A phenylalanine sits on one of the strands of this target, a member of the single-strand binding protein family from Flavobacteriaceae. Its ring and nearby leucines offer a greasy patch on a face otherwise rich in polar and charged side chains. The binder is a nanobody, numbered sequentially along its chain and not by an antibody scheme.

Target sequence: MESIFISGNIGSDADVKQKSQDQFLIRFSLAATKKWIDPETGEQDSRTNWYTVFKRTKKHPQKLIDLLKKGHKVLVVGEPSYNVNTYGSGVKVEVLVNAKNIELQTFDKSDNSVSNNQNSGTDDDDLPF

Starting nanobody: QVQLQESGGGLVQAGGSLRLSCAASGNILYILADGWYRQAPGKERELVAGINFPGDTKYADSVKGRFTISRDNAKNTVYLQMNSLKPEDTAVYYCAVKGVDYPGSLTGYIYWGQGTQVTVSS

Predicted starting complex, target first:
Amino acid sequence: MESIFISGNIGSDADVKQKSQDQFLIRFSLAATKKWIDPETGEQDSRTNWYTVFKRTKKHPQKLIDLLKKGHKVLVVGEPSYNVNTYGSGVKVEVLVNAKNIELQTFDKSDNSVSNNQNSGTDDDDLPF
Amino acid sequence: QVQLQESGGGLVQAGGSLRLSCAASGNILYILADGWYRQAPGKERELVAGINFPGDTKYADSVKGRFTISRDNAKNTVYLQMNSLKPEDTAVYYCAVKGVDYPGSLTGYIYWGQGTQVTVSS
């Protein structure tokens, strides 16, 4: 079993496609940014890693889609997969994540953010786990 | 079974513009990455521009500043805006799509379009 934990901000509003009558597939991008002071130059530096997150549900996930909006901070726990691109001038690794859990981590004053773990409330009880 | 439908090629004079489109359909649920490649007679196929789902782009040095790749995720369509065209841009342009039909199979296949001719006359 392999798991990755990613805390980051959603890059674009999640979309959803139906695979079959009881299989829906959510997709969104996730940016994880780390900042530091370069010890040699003294200037601020940063690195952003991008992830493509997929989540399966048995029912149409309207409540979840409404929460997965650009800029929202989430914790994603899931199984990583690595897609290596060798075209062009180098090797790039694209990281895909099959999400097991998605937890909202933002408590801004304009929304109904949820910070609890999976199975924590009524709105997410019908998600597949 | 993936279908790539390319359009927008043709004959144009140097300095002109064209916009290529590539629409993906069939057994692809999500697209991981899209690209435009070209092949001139007697040359090897080369990457022109690529874009991935988060929006990272890559361009061949010969087209930087003149060509712009973009994507419409709702339509599963990728575009190549080609401005300030030169005779050396004359080639068959191919759309390439890397996609998955299941999230569990993250080693995507690359699918190729039929190609569309772009001819730039002086």

Every structure and outcome described here is computed, and none is measured.

That phenylalanine is target F54. In the starting model, binder Y30 in the CDR1 loop lies against it, while binder F53 in CDR2 rests on target R27, F28, S29 and T52. CDR3 reaches target K19 and N83. Each design makes a few swaps in the template, the best nanobody so far, and is compared with it.

What happens with P to I at position 54 and K to Q at position 98? Predicted affinity falls sharply. In the template, binder P54 in CDR2 rests on target W50, and binder K98 in CDR3 hydrogen-bonds to target N83. The swaps remove a rigid ring and a positive charge, but the design has no reliable pose to show which matters.

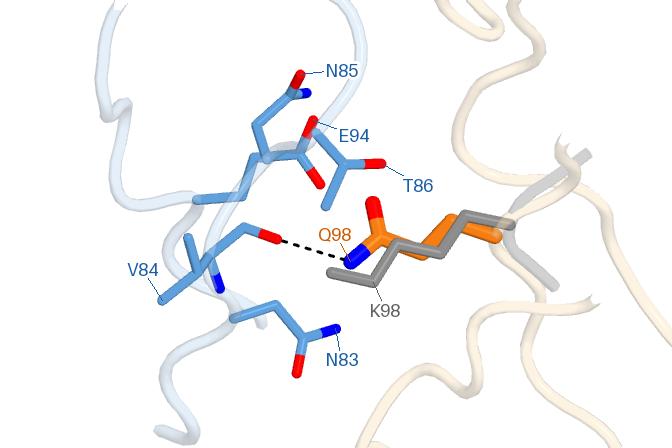
The K to Q swap at position 98 near target N83 and N85, with the old side chain gray, the new one orange and target residues blue. In every panel, a dashed line is a polar contact in that particular model; only those that persist from model to model count as bonds in the text.

How do I to V at position 31, L to F at position 32 and F to K at position 53 fare? The design underperforms badly in silico, and its placement is uncertain. Binder I31 bonds to target R27 through its backbone, and binder L32 touches target L96. Lysine at 53 would replace a broad ring with a positive charge beside target R27, a plausible but unproven cause.

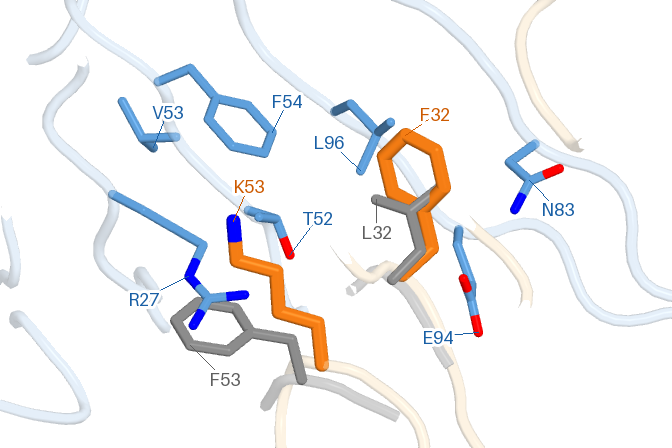
F to K at 53 and L to F at 32, laid onto the template's pose near target R27, T52 and L96.

What about N to R at position 52, F to H at position 53 and L to K at position 106? These swaps are predicted to weaken binding. Binder N52 hydrogen-bonds to target E94, and binder L106 in CDR3 touches target S81. Arginine could in principle pair with E94, but no dependable pose emerges, and two hydrophobic side chains turn polar at the same time.

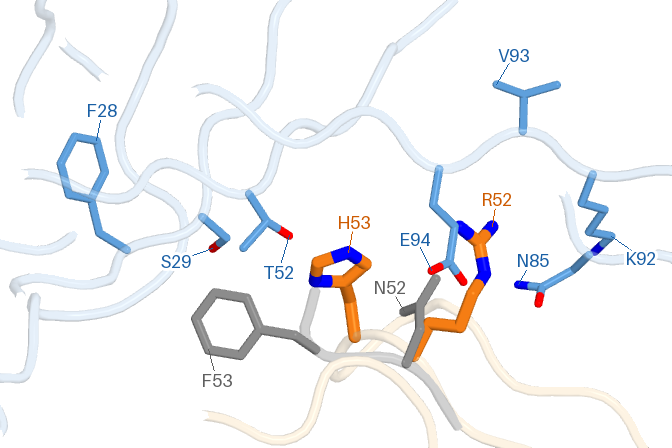
F to H at 53 and N to R at 52, laid onto the template's pose near target S29, T52 and E94.

What follows from D to W at position 101 and Y to L at position 102? Predicted affinity is much lower. Both CDR3 residues meet target K19, D101 through its backbone and Y102 by packing. Losing an acid near that lysine may hurt, though the model cannot place this design with confidence.

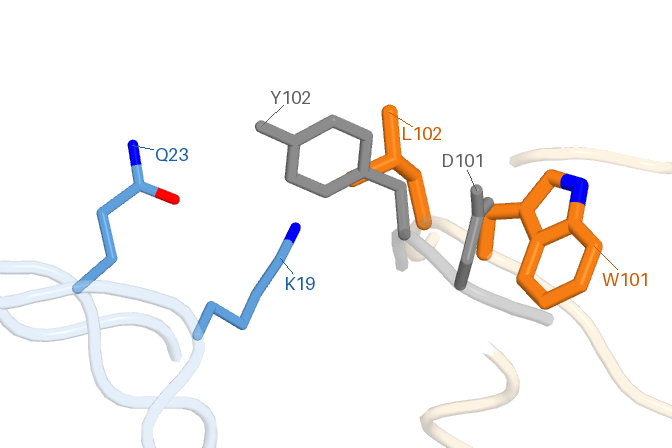
Y to L at 102 and D to W at 101, beside target K19 and Q23.

How does CDR1 respond to L to N at position 29 and Y to I at position 30? The pair is predicted to impair binding severely, and the pose is unresolved. Binder L29 packs against target K17 and L25, and binder Y30 hydrogen-bonds to the backbone of both. Isoleucine's side chain cannot make such bonds, and asparagine offers less greasy surface than leucine.

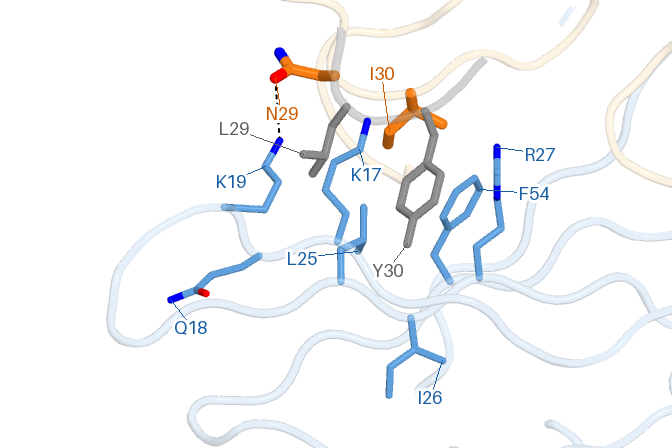
Y to I at 30 and L to N at 29, near target K17, L25, R27 and F54.

What do K to Y at position 58 and P to Y at position 103 bring? Predicted affinity rises, and this design becomes the template. Binder K58 in CDR2 only grazes the target, whereas Y58 lies against target Y87 and G88. Binder Y103 trades proline's packing on target L25 and R56 for a hydrogen bond to target Q23. Its neighbor Y102 gains a backbone bond to target R56, so a resettled CDR3 may contribute.

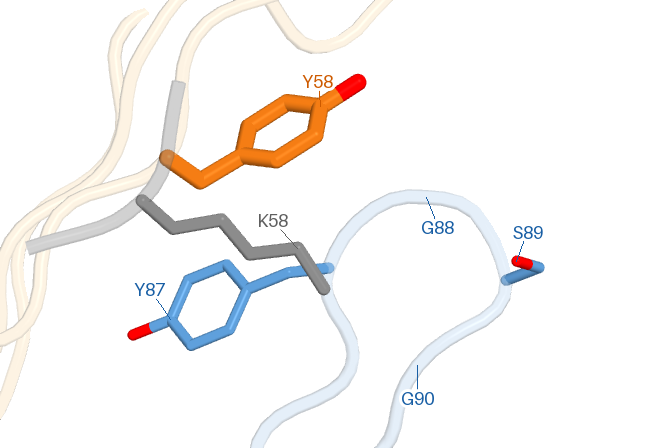
K to Y at 58, beside target Y87 and G88.

Next, what of Y to R at position 30, Y to D at position 58 and V to G at position 100? Predicted affinity drops steeply. Binder R30 finds target N98 but loses the tyrosine's bonds to the target backbone, and it brings its charge close to target R56, where repulsion is likely. Binder G100 gives up valine's contact with target F54. Binder D58 still touches target Y87 and bonds to target S89.

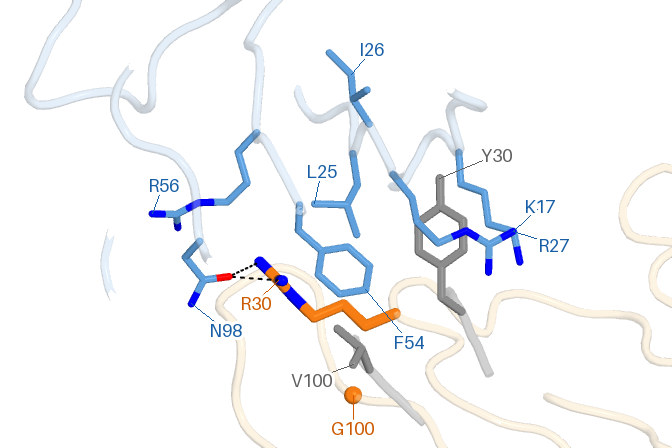
Y to R at 30 and V to G at 100, near target F54, R56 and N98.

What comes of I to Y at position 28 and G to Q at position 108? The design underperforms in silico. Neither original residue holds a steady contact, while Y28 in CDR1 reaches target K19 and Q108 in CDR3 reaches target N83. Elsewhere, binder L29 leaves target L25 and binder N73 loses a backbone bond to target K17. The new contacts apparently do not make up for the disturbance.

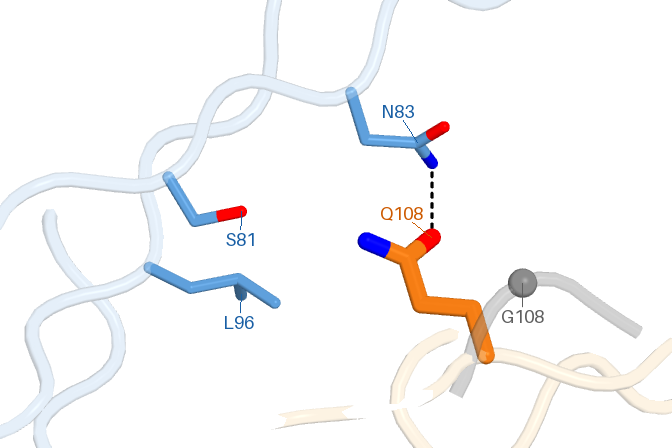
G to Q at 108 near target S81, N83 and L96, with the old binder laid onto the new pose.

How do P to S at position 54 and Y to W at position 102 turn out? Predicted affinity falls a long way, and no credible pose remains. Binder P54 hardly meets the target in this template, but may stiffen CDR2. Binder Y102 fits among target K19, Q23, F24 and R56, where tryptophan could be too bulky.

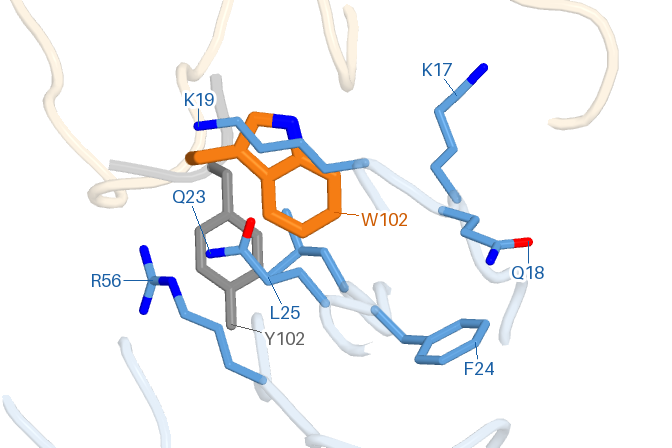
Y to W at 102, among target K19, Q23, F24 and R56.

What is the effect of Y to G at position 30, F to K at position 53 and Y to K at position 58? The design is predicted to weaken binding greatly and cannot be placed reliably. Three aromatic rings go at once, from contacts with target F54, R27 and Y87. Position 58 holds lysine in the starting nanobody, so suspicion falls more on the other two swaps.

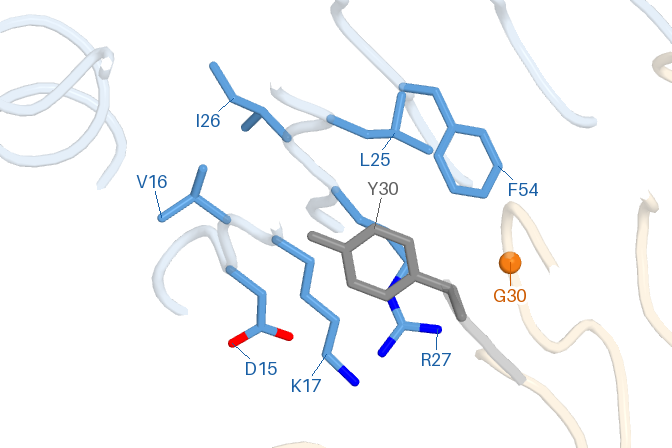
Y to G at 30, laid onto the template's pose near target K17, L25, R27 and F54.

What about Y to N at position 58 with Y to P at position 103? Predicted affinity is lower. Binder N58 stays against target Y87 and bonds to its backbone. The restored proline packs on target L25 and F54, but the bond to target Q23 goes, as does binder Y102's backbone bond to target R56. This hints that Y103 is useful, without isolating it.

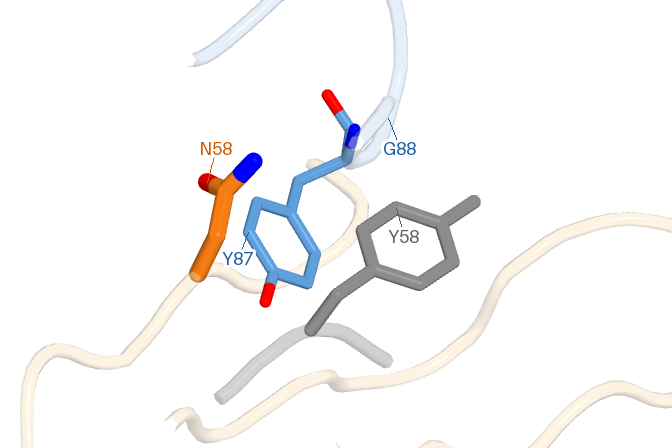
Y to N at 58, beside target Y87 and G88.

Where do Y to G at position 58 and Y to S at position 102 lead? The design outperforms the template in silico and replaces it. Binder G58 only brushes target Y87 and K92, and binder S102 trades the ring's packing for a backbone bond to target K19. Meanwhile binder T57 gains a backbone bond to target K92, and binder L106 reaches target N98. Smaller side chains may let the loops settle differently, though other contacts are lost and the gain is not fully explained.

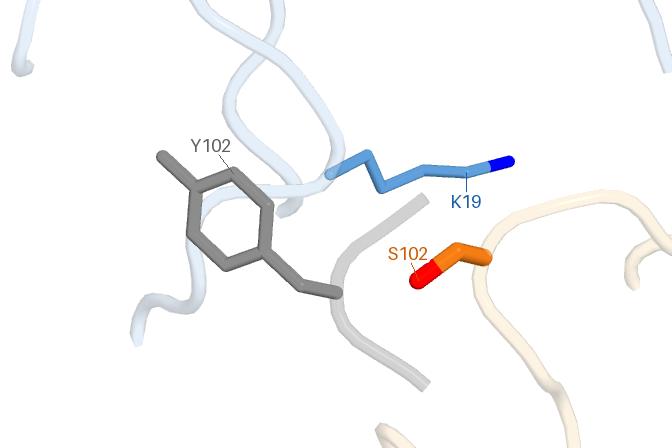
Y to S at 102 beside target K19, with the old binder laid onto the new pose.

What happens with L to F at position 32, Y to F at position 59 and G to Q at position 108? Predicted affinity falls. The pose shifts, and binder F32 reaches target N83, E94 and L96 without leucine's contact with target F54. Position 59 in CDR2 still just skims target Y87, and Q108 finds no steady partner. Binder Y30 loses its bond to the backbone of target D15, and binder L106 leaves target N98.

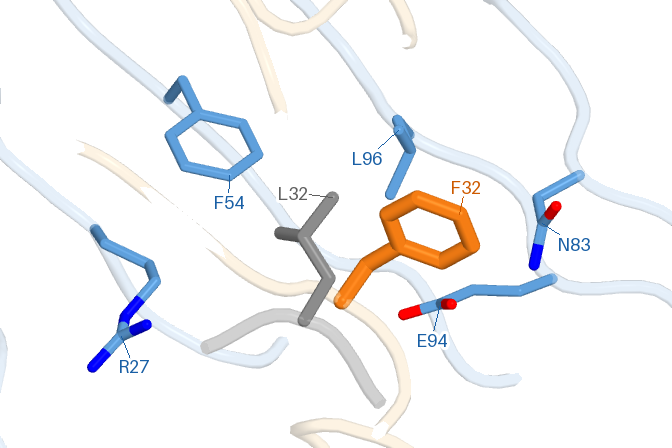
L to F at 32, near target F54, N83, E94 and L96.

How do I to Y at position 28 and G to Q at position 108 behave on this template? They are predicted to impair binding markedly. Binder Q108 hydrogen-bonds to target N83, but Y28 holds no steady contact. The nanobody shifts, taking binder L29 off target K19 and binder L106 off target N98. New hydrogen bonds also form, so the contacts explain the size of the loss poorly.

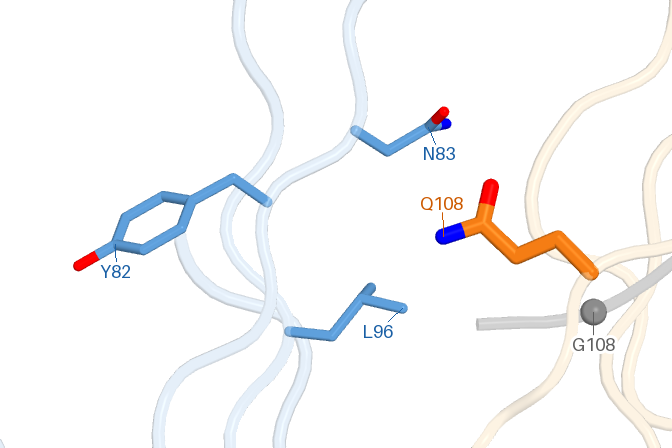
G to Q at 108, near target Y82, N83 and L96.

What do K to I at position 98, S to Y at position 102 and L to I at position 106 do? Predicted affinity is far lower, with no trustworthy pose. Binder K98 is only marginally in touch with target N83, and Y102 is present in earlier templates. Binder L106 nestles against target L25, F54 and N98, where isoleucine's different branching might fit poorly.

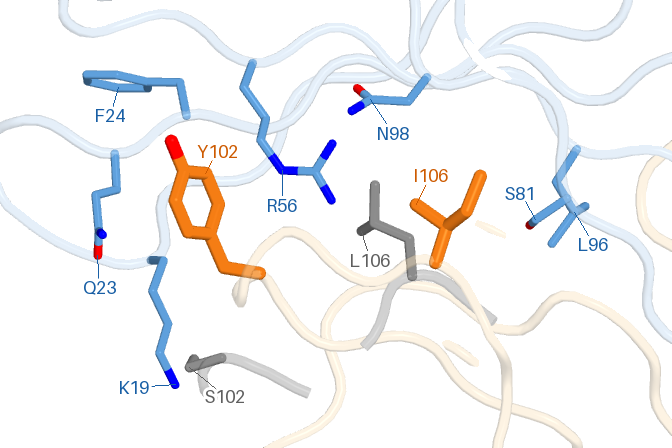
L to I at 106 and S to Y at 102, near target K19, S81, L96 and N98.

What results from Y to R at position 30 and D to S at position 101? The design underperforms by a wide margin in silico. Binder R30 keeps only a faint touch on target L25, and S101 loses aspartate's slight contact with target K19. The pose moves, pulling binder L32 off target F54. Arginine seems ill suited to a site lined by target K17 and R27.

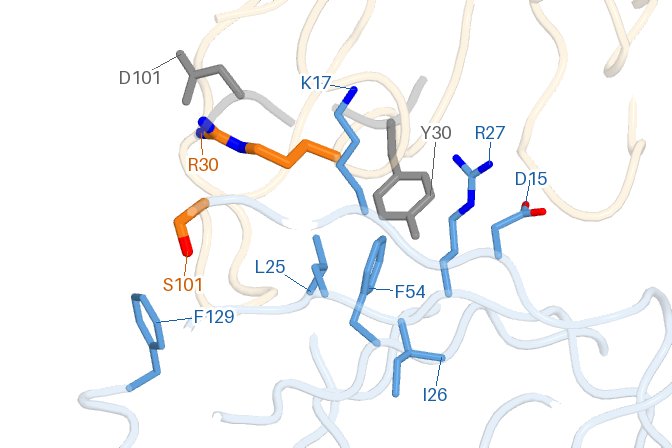
Y to R at 30 and D to S at 101, with target K17, L25, R27 and F54.

How about Y to F at position 30, F to L at position 53 and K to R at position 98? Predicted affinity falls sharply, and the placement is in doubt. Each swap looks mild, yet F30 lacks the hydroxyl that bonds to the target backbone, and L53 has no flat ring to lay on target R27. R98 keeps the charge near target N83 but adds bulk. Their effects cannot be separated.

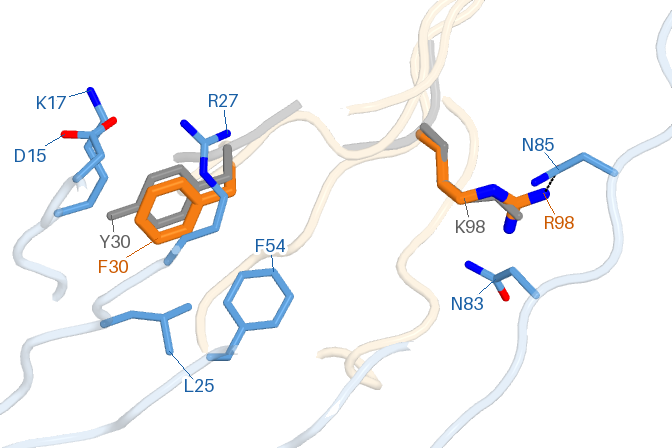
Y to F at 30 and K to R at 98, near target D15, K17, L25 and N83.

What do Y to Q at position 30, L to F at position 32 and G to Q at position 108 produce? They are predicted to strengthen binding, and the design becomes the template. Binder Q30 bonds to target D15 and keeps tyrosine's bond to the backbone of target L25, still packing on target K17, L25, R27 and F54. Binder F32 holds leucine's contacts with target F54 and L96 and adds N83 and E94. Binder Q108, where glycine had no steady partner, bonds to target S81 and the backbone of target Y82. F32 and Q108 underperform in silico alongside Y30 and F59, so their value appears to depend on context.

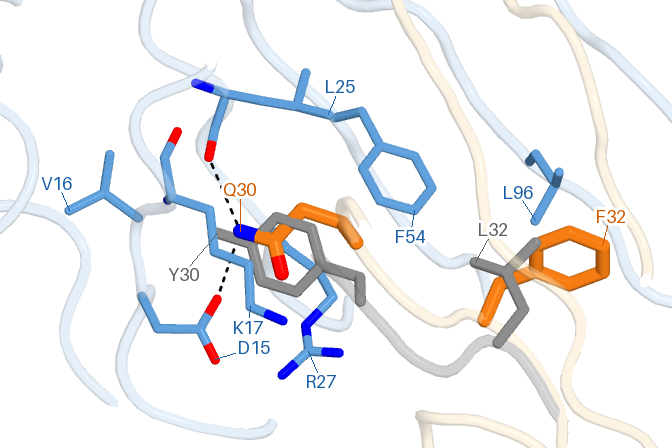
Y to Q at 30 and L to F at 32, near target D15, L25, F54 and L96.

This last template is the best design overall, with a confidently modelled interface and far higher predicted affinity than the start. It carries Q30, F32, G58, S102, Y103 and Q108.

Final nanobody: QVQLQESGGGLVQAGGSLRLSCAASGNILQIFADGWYRQAPGKERELVAGINFPGDTGYADSVKGRFTISRDNAKNTVYLQMNSLKPEDTAVYYCAVKGVDSYGSLTQYIYWGQGTQVTVSS

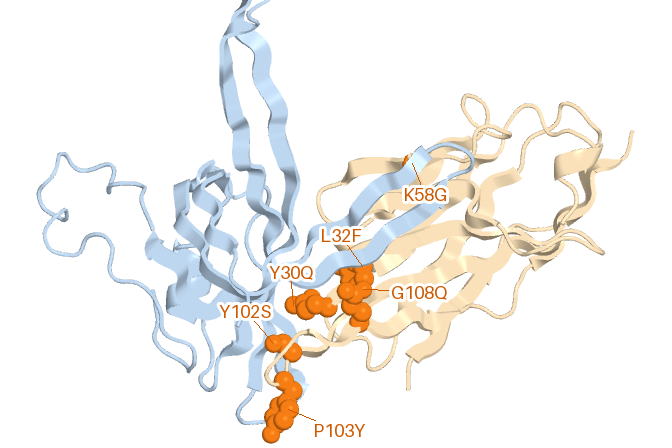
The final complex, with the target pale blue, the binder pale orange and side chains that differ from the start as orange spheres.

The predictions favor covering target F54 and L96 with hydrophobic side chains, here binder F32, V100 and L106, and surrounding them with polar partners. Binder position 30 appears to need an uncharged side chain that both packs and hydrogen-bonds, such as glutamine or tyrosine. Binder F53 lays a ring over target R27 through S29, with binder P54 beside it on target W50. Around the rim, binder N52 meets target E94, binder K98 meets target N83 and N85, and binder Q108 meets target S81. Binder D56 and D101 form salt bridges with target K92 and K19. Positions 58 and 102 can be small.

Because swaps always come in groups, the warnings are inferences. The predictions disfavor positive charge at binder positions 30 and 53, loss of hydrogen bonding at 30, tyrosine at 28, and replacement of F53, P54, K98, D101 or L106.